# Side-chain chemistry of a minibinder against a Fic/DOC family protein

The starting design was a 94-residue, three-helix minibinder that rested mainly through its first two helices on a Fic/DOC family protein from Mesorhizobium. All structures and outcomes here were computed, and none was measured in an experiment.

Target sequence: MLSRHDRPQEQSWNSRPGCLVRVRDHDGSRPHGERTSPGKLDKAHYYALHRHFFQDVYDWAGKPRTIRIGKGGNWFCYPAFIEGELNRLFGDLRKKKHLVGLPLDGFAREAAHFIAEVNAIHPFREGNGRTQLAFLRLLCLNAGWRFDASVLERERVISAMIASFDGMPEALTELVRDIASPKP

Starting design: MKELEKKLDEAEEKFLKRLEKLGLAKKDSFSKELKIFGGKPKSPFDVQRAVQKQKKKILNDDSLSDEEKLKKFEELLDKAFEELEKMVKERKNQ

Predicted starting complex, target first:
Amino acid sequence: MLSRHDRPQEQSWNSRPGCLVRVRDHDGSRPHGERTSPGKLDKAHYYALHRHFFQDVYDWAGKPRTIRIGKGGNWFCYPAFIEGELNRLFGDLRKKKHLVGLPLDGFAREAAHFIAEVNAIHPFREGNGRTQLAFLRLLCLNAGWRFDASVLERERVISAMIASFDGMPEALTELVRDIASPKP
Amino acid sequence: MKELEKKLDEAEEKFLKRLEKLGLAKKDSFSKELKIFGGKPKSPFDVQRAVQKQKKKILNDDSLSDEEKLKKFEELLDKAFEELEKMVKERKNQ
């Protein structure tokens, strides 16, 4: 008999409502980033976002999982590889100056790539989507872009993430473009 | 198809247990460049993704029986283990 902590846990991208951020733009008020945990946009900051959202819900909040999880027989990053992959991913982000100074198309492509990579890693048992969107918001605002939450429809986000996981990044790139520079 | 998927899962579990003995459960960076299946894998996760891609090709090959699919997948996992073993040994020599 397998114990519960030894079992692979399958996670559906469409099963968690936490992919939507309940933050409204505030006309003339302080930017949303001033109301969240400030940080260096590094791995420690990413873990701190998860801890911030889930510390009262899960005793493992802010800690990478130790169990294997996946969807439809495709596994996310094996637990043994998570820390090394996050170190590489956030190291690359730092080398790219956290995407500051890129034109919109470049920002959208690079931010979508980052989100797709962190989604493929899937560091937590739960709450990956909410943490991803919260971090994307910080990337946008730090680089001088907007964050238009009104284009974040559950089905659009899920569809774009699935397509990116399958190697088709265009829908996620376009979603990030729309988020960062909303059309009038 | 579910019977084959169960056997593939069992093979992967054995592979993961071998990785635990190798020490890949530690949280160190694996930044050395490696080639596997003609690609340029740069990390253990690149090896994992390459294995998953080849697994899909094996499963979709209608010329193979379930036994042949399982055997090819086990061979694929052995090759992946060898590449990951090289990564660990190269790190220890630093």
């Amino acid at each position: 008999m397998l114990s519960r902590h030894d079992r692979p846990q399958e996670q559906s991208w469409n099963s968690r409502p936490g992919c939507l951020v309940r933050v409204r733009d505030h006309d003339g008020s302080r930017p949303h980033g001033e109301r969240t945990s400030p940080g260096k946009l590094d791995k420690a900051h990413y873990y701190a976002l998860h801890r911030h959202f889930f510390q009262d819900v899960y005793d493992w909040a802010g800690k990478p999982r130790t169990i294997r999880i996946g969807k439809g027989g495709n596994w996310f990053c094996y637990p043994a590889f998570i820390e090394g992959e996050l170190n590489r991913l956030f190291g690359d982000l730092r080398k790219k100056k956290h995407l500051v100074g890129l034109p919109l198309d470049g920002f959208a492509r690079e931010a979508a790539h980052f989100i797709a990579e962190v989604n493929a890693i899937h560091p937590f048992r739960e709450g990956n989507g909410r943490t991803q969107l919260a971090f994307l918001r910080l990337l946008c605002l730090n680089a001088g872009w907007r964050f238009d939450a009104s284009v974040l429809e559950r089905e659009r986000v899920i569809s774009a993430m699935i397509a990116s996981f399958d190697g088709m990044p265009e829908a996620l790139t376009e979603l990030v473009r729309d988020i960062a520079s909303p059309k009038p | 198809m579910k019977e084959l998927e169960k056997k593939l899962d069992e093979a992967e579990e054995k592979f993961l247990k071998r990785l635990e003995k190798l020490g890949l459960a530690k949280k160190d960076s694996f930044s050395k460049e490696l080639k596997i299946f003609g690609g340029k894998p740069k990390s253990p996760f690149d090896v994992q993704r390459a294995v998953q891609k080849q697994k899909k090709k094996i499963l979709n090959d209608d010329s193979l029986s379930d036994e042949e699919k399982l055997k090819k997948f086990e061979e694929l996992l052995d090759k992946a283990f060898e590449e990951l073993e090289k990564m660990v040994k190269e790190r220890k020599n630093q």

On binder helix 1, Glu12 and Glu13 formed salt bridges with target Arg68. Binder Leu19, Leu24, Pro44 and Leu84 gathered around target Phe81. On binder helix 2, Phe45 lay against target Cys77, Glu85, Ala120 and Ile121. Binder Gln48 hydrogen-bonded to the backbone of a target loop, and binder Arg49 paired with target Glu117. Each round mutated the best design so far, called the incumbent.

1. K27Y in the binder, compared with the incumbent, produced equivalent predicted binding. This loop lysine had grazed target Glu83 and Asn87, and the tyrosine merely brushed target Gly84. The ring apparently found little surface to cover, and the mutation was dropped.

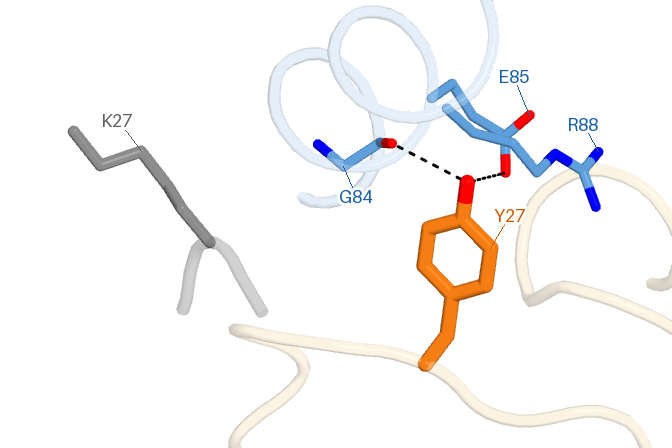
K27Y near target Gly84, Glu85 and Arg88, with the old binder laid onto the new pose, the old side chain gray, the new orange and target residues blue. These views use one predicted model apiece and draw its polar contacts as dashes; only those that persist from model to model count as bonds in the text.

2. With L19K, L24F and Q52S, the modelled association seemed to hold. Binder Lys19 still lay against target Phe81, plausibly through its hydrocarbon stem, while binder Phe24 lost that contact. The binder's position 52 stayed marginal, and its Glu12 lost the bridge to target Arg68. The incumbent remained.

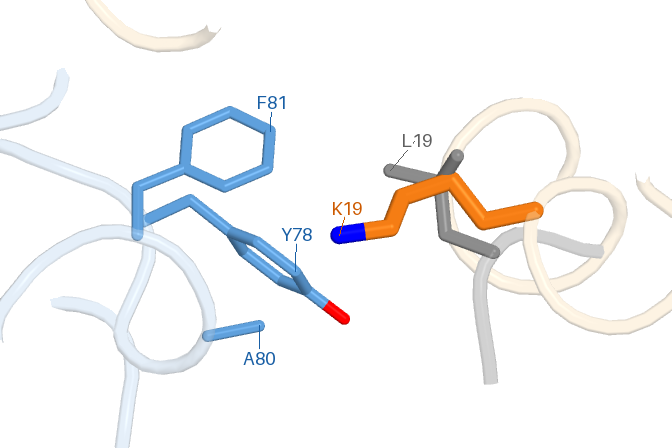
L19K with target Tyr78, Ala80 and Phe81.

3. D9I, A25M and Q48S were predicted to bind more loosely than the incumbent and were discarded. Binder Asp9 and Ala25 had been peripheral, whereas Gln48 had bonded to the backbone of target Trp75, Phe76 and Tyr78. Serine may have been too short to replace it, but no reliable pose emerged, and the three effects could not be separated.

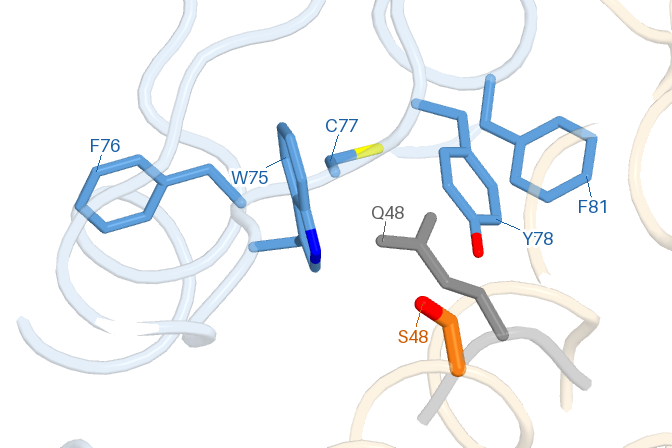
Q48S with target Trp75, Phe76, Cys77, Tyr78 and Phe81.

4. For the E13L, L16G and S43H variant, computed binding was worse. The mutations removed the acid facing target Arg68, the leucine against target Arg68 and Tyr78, and the hydroxyl bonded to target Glu85. Glycine might also have destabilized helix 1. The pose was too uncertain to interpret, and the incumbent stayed.

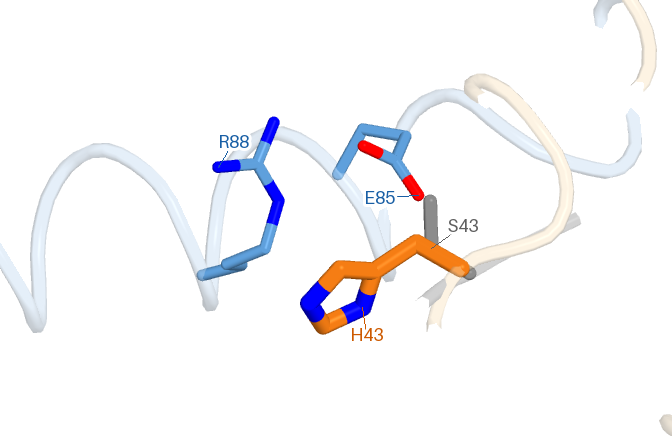
S43H with target Glu85 and Arg88.

5. L19A, S43G and Q48H produced looser predicted binding and were dropped. Alanine offered less surface to target Phe81, glycine had no hydroxyl for target Glu85, and histidine may have fitted the target loop less well than glutamine's flexible amide. These remained inferences, since the binder could not be placed confidently.

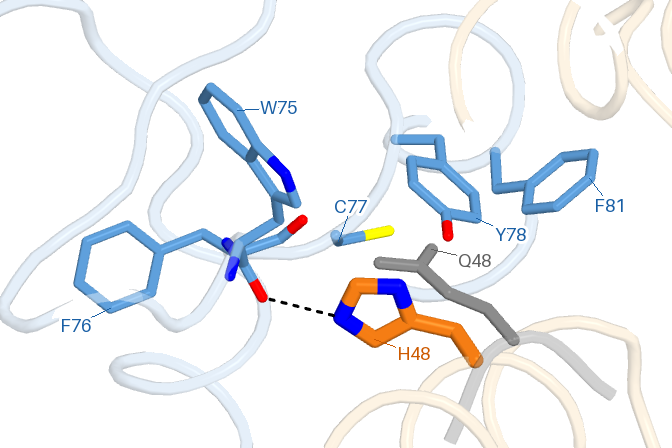
Q48H with target Trp75, Phe76, Cys77, Tyr78 and Phe81.

6. With E13D, E20S and S43A, the modelled association improved greatly, and this variant became the incumbent. The pose shifted. On binder helix 1, Asp13 kept the bridge to target Arg68, and Ser20 settled against target Phe81, where glutamate had made no lasting contact. Binder Ala43 gave up the hydrogen bond to target Glu85. Elsewhere in the binder, Leu16 reached target Phe81, Asp46 paired with target Arg88, and Gln52 bonded to the backbone of target Gly73, while Glu12 lost its polar contacts. No single mutation could be credited.

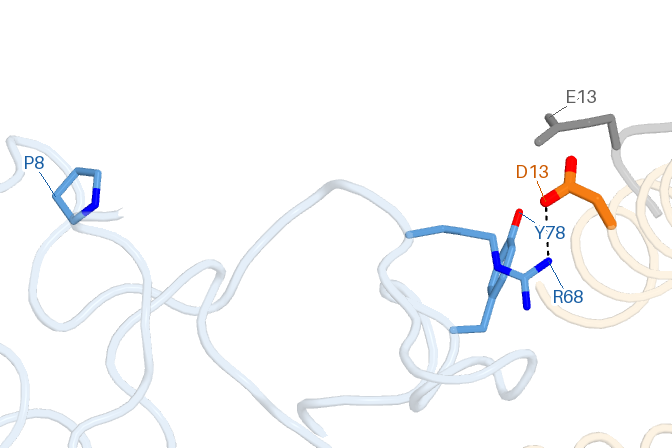
E13D with target Pro8, Arg68 and Tyr78.

7. K2S, D28K and A43S were predicted to bind far more loosely and were discarded. Binder position 2 stayed out of contact, the backbone of Lys28 bonded to target Asn87, and Ser43 regained target Glu85. The pose moved, restoring binder Glu12's contacts but separating binder Leu16 and Ser20 from target Phe81, and binder Asp46 from target Arg88. The lost contacts apparently mattered more than those gained.

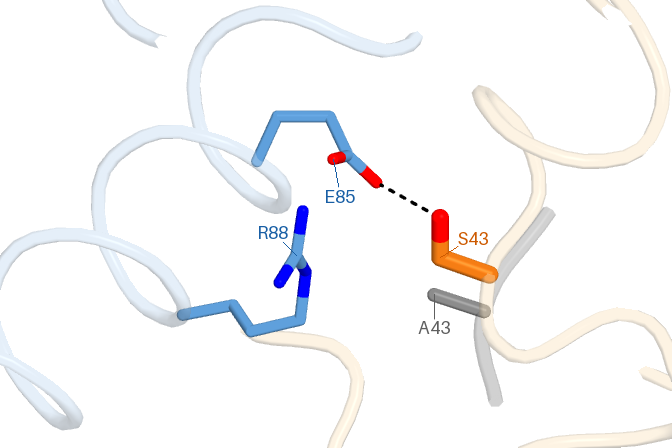
A43S with target Glu85 and Arg88.

8. For the S20E, L34I and K89E variant, computed binding was far worse, so the incumbent stood. None of the new side chains held a target contact. As the pose shifted, binder positions 16 and 20 left target Phe81, and helix 2 lost hydrogen bonds to target Gly73 and Asn74. A charged glutamate plausibly suited the aromatic ring poorly, though its effect was not isolated.

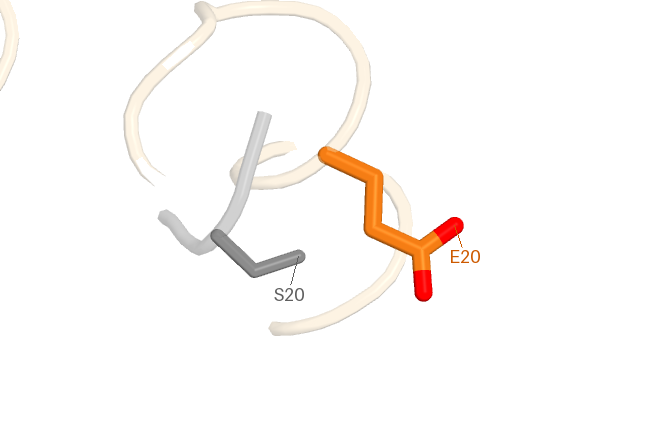
S20E, with the old binder laid onto the new pose and no target residue near enough to draw.

9. G39F produced tighter predicted binding and was carried forward. Neither glycine nor phenylalanine at this binder loop position touched the target consistently. The only new feature was binder Lys27 approaching the like-charged target Lys95, so the contacts did not explain the gain.

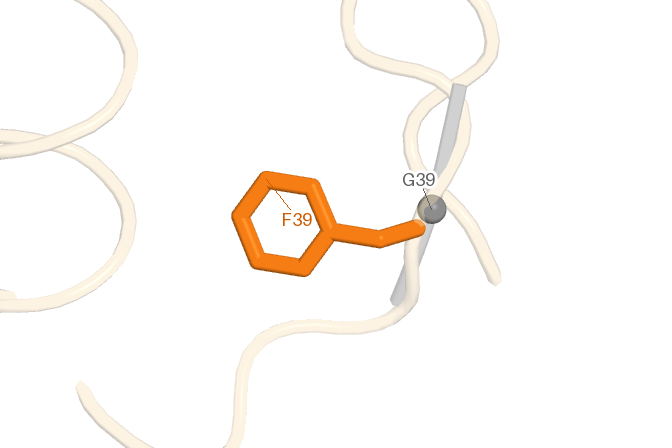
G39F, with no target residue near enough to draw.

10. With A43S alone, the modelled association seemed to hold. The serine restored the hydrogen bond to target Glu85, and binder Phe45 reached target Ile121. The bond perhaps only repaid the cost of displacing water, and Ala43 stayed. Serine alone thus seemed an insufficient explanation for round 7, although the binder had since acquired Phe39.

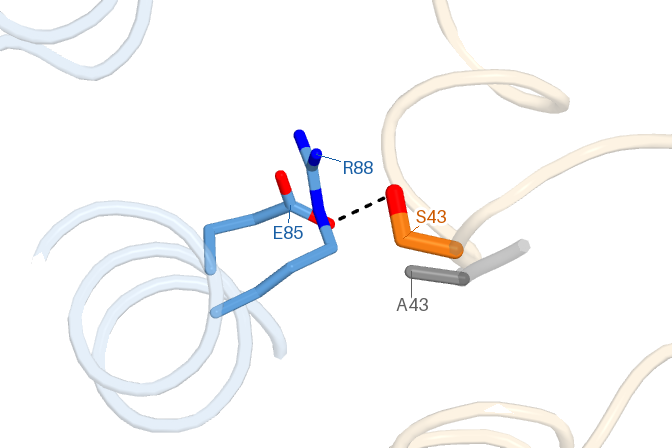
A43S with target Glu85 and Arg88.

11. D28K, S29E and A43S were probably indistinguishable from the incumbent in predicted binding, and were not kept. Binder Ser43 again bonded to target Glu85. Binder loop positions 28 and 29 had no lasting target contact before or after, which may explain why they tolerated new charges.

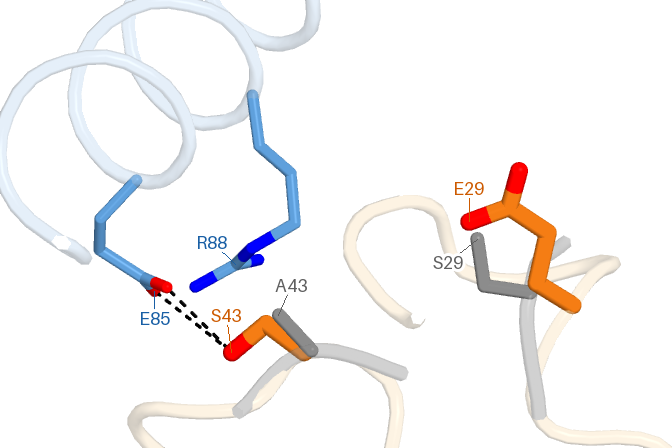
A43S and S29E with target Glu85 and Arg88.

12. For the K56R variant, computed binding was about the same. Both side chains hydrogen-bonded from binder helix 2 to target Asn74, suggesting that either long donor served. Binder Glu12 regained its bridge to target Arg68 without evident benefit, and Lys56 stayed.

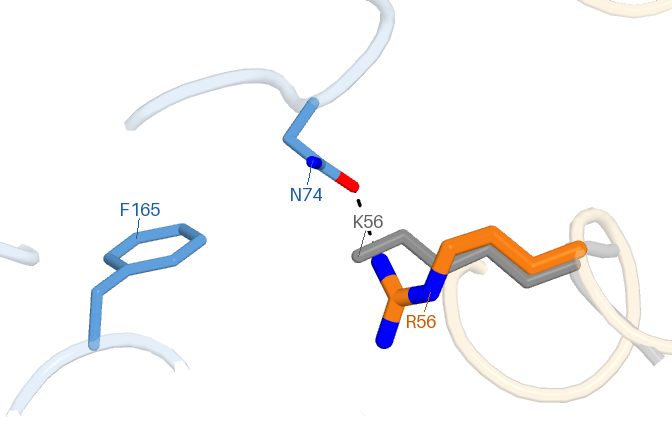
K56R with target Asn74 and Phe165.

13. S20F produced looser predicted binding and was dropped. Serine had touched target Phe81, and phenylalanine touched target Ala80 as well, so added contact did not mean a better fit. Together with round 8, this suggested that this spot on binder helix 1 suited a small, uncharged residue.

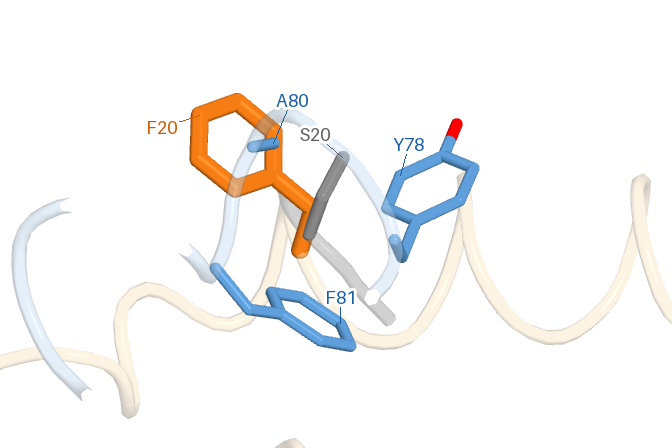
S20F with target Tyr78, Ala80 and Phe81.

14. With E12L, the modelled association seemed to hold. The glutamate had only skimmed target Arg68 and Trp75, whereas leucine rested on that tryptophan, joined by binder Asp13 and Leu16. Binder Lys56 lost its bond to target Asn74, possibly offsetting the new packing. The incumbent remained.

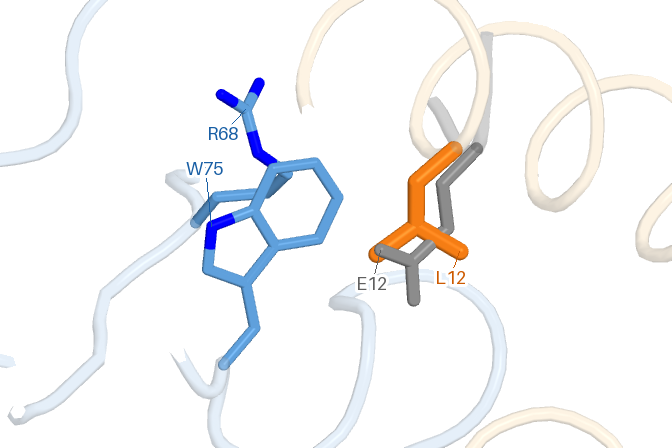
E12L with target Arg68 and Trp75.

15. D13E, A43S and P44A were predicted to bind much like the incumbent, which stayed. Binder Glu13 kept the bridge to target Arg68, suggesting that charge mattered more than length. Binder Ser43 bonded to target Glu85 and touched target Arg88, while Ala44, early in binder helix 2, met target Phe81 as proline had.

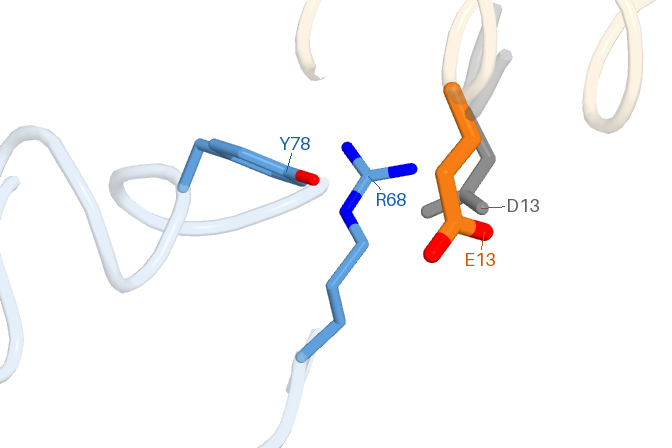
D13E with target Arg68 and Tyr78.

16. For the D28K, P44A and K55M variant, computed binding was worse, and it was discarded. Binder Lys28 made no stable contact, Ala44 kept target Phe81, and Met55 lost lysine's glancing contact with target Trp75. Binder Ser20 left target Phe81 as binder Ala25 reached it. D28K and P44A had each been tolerated in other combinations, which cast suspicion on K55M.

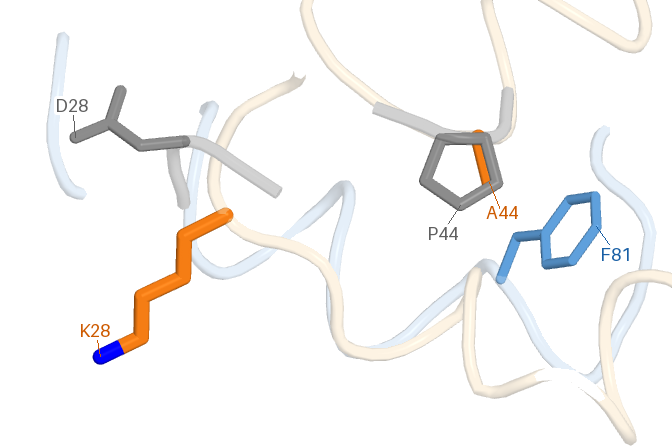
P44A and D28K with target Phe81.

17. K55M alone produced far looser predicted binding and was rejected. No dependable pose emerged, and the lysine's faint contact with target Trp75 did not explain so large a loss. Its charge may have supported binder helix 2 or the wider fold, but that remained conjecture.

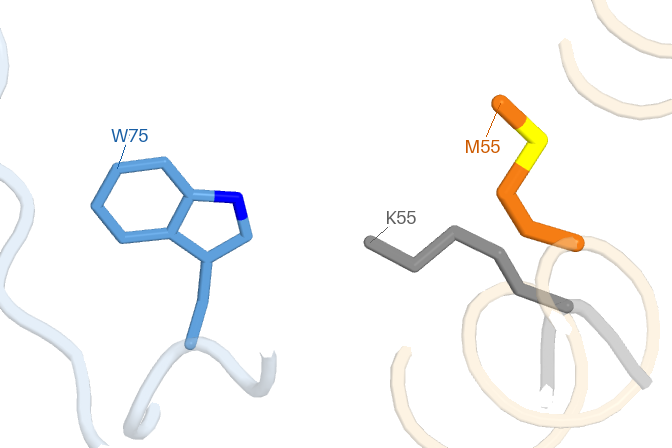
K55M with target Trp75.

The best design overall came from round 9 and carried E13D, E20S, G39F and S43A. It was predicted to bind far better than the start, with a confidently modelled interface.

Final design: MKELEKKLDEAEDKFLKRLSKLGLAKKDSFSKELKIFGFKPKAPFDVQRAVQKQKKKILNDDSLSDEEKLKKFEELLDKAFEELEKMVKERKNQ

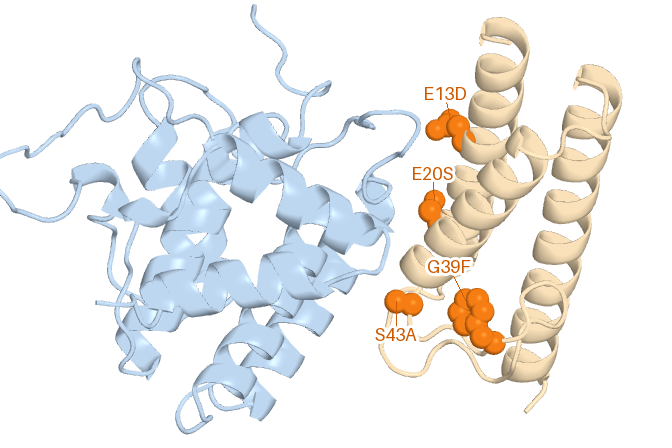
The final complex, with the target pale blue, the binder pale orange and side chains that differ from the start as orange spheres.

The predictions favored a binder that surrounded target Phe81 with uncharged side chains: Leu16, Leu19, Pro44 and a small Ser20. Binder Phe45 supplied an aromatic ring against target Cys77, Glu85 and Ala120. Long polar side chains at binder positions 48, 52 and 56 hydrogen-bonded along the target loop from Gly73 to Tyr78. Complementary charges completed the interface, with binder acids at 13 and 46 facing target Arg68 and Arg88, and binder Arg49 facing target Glu117. Binder positions 45, 46 and 49 were never mutated, so their roles rested on the modelled structure alone.

The predictions also favored binder Phe39 and Lys55, although neither had a substantial target contact. They argued against bulk, and probably negative charge, at binder position 20, against methionine at 55, and more tentatively against replacing Leu16 or Gln48. An extra hydrogen bond to target Glu85 or more packing on target Trp75 brought no predicted gain.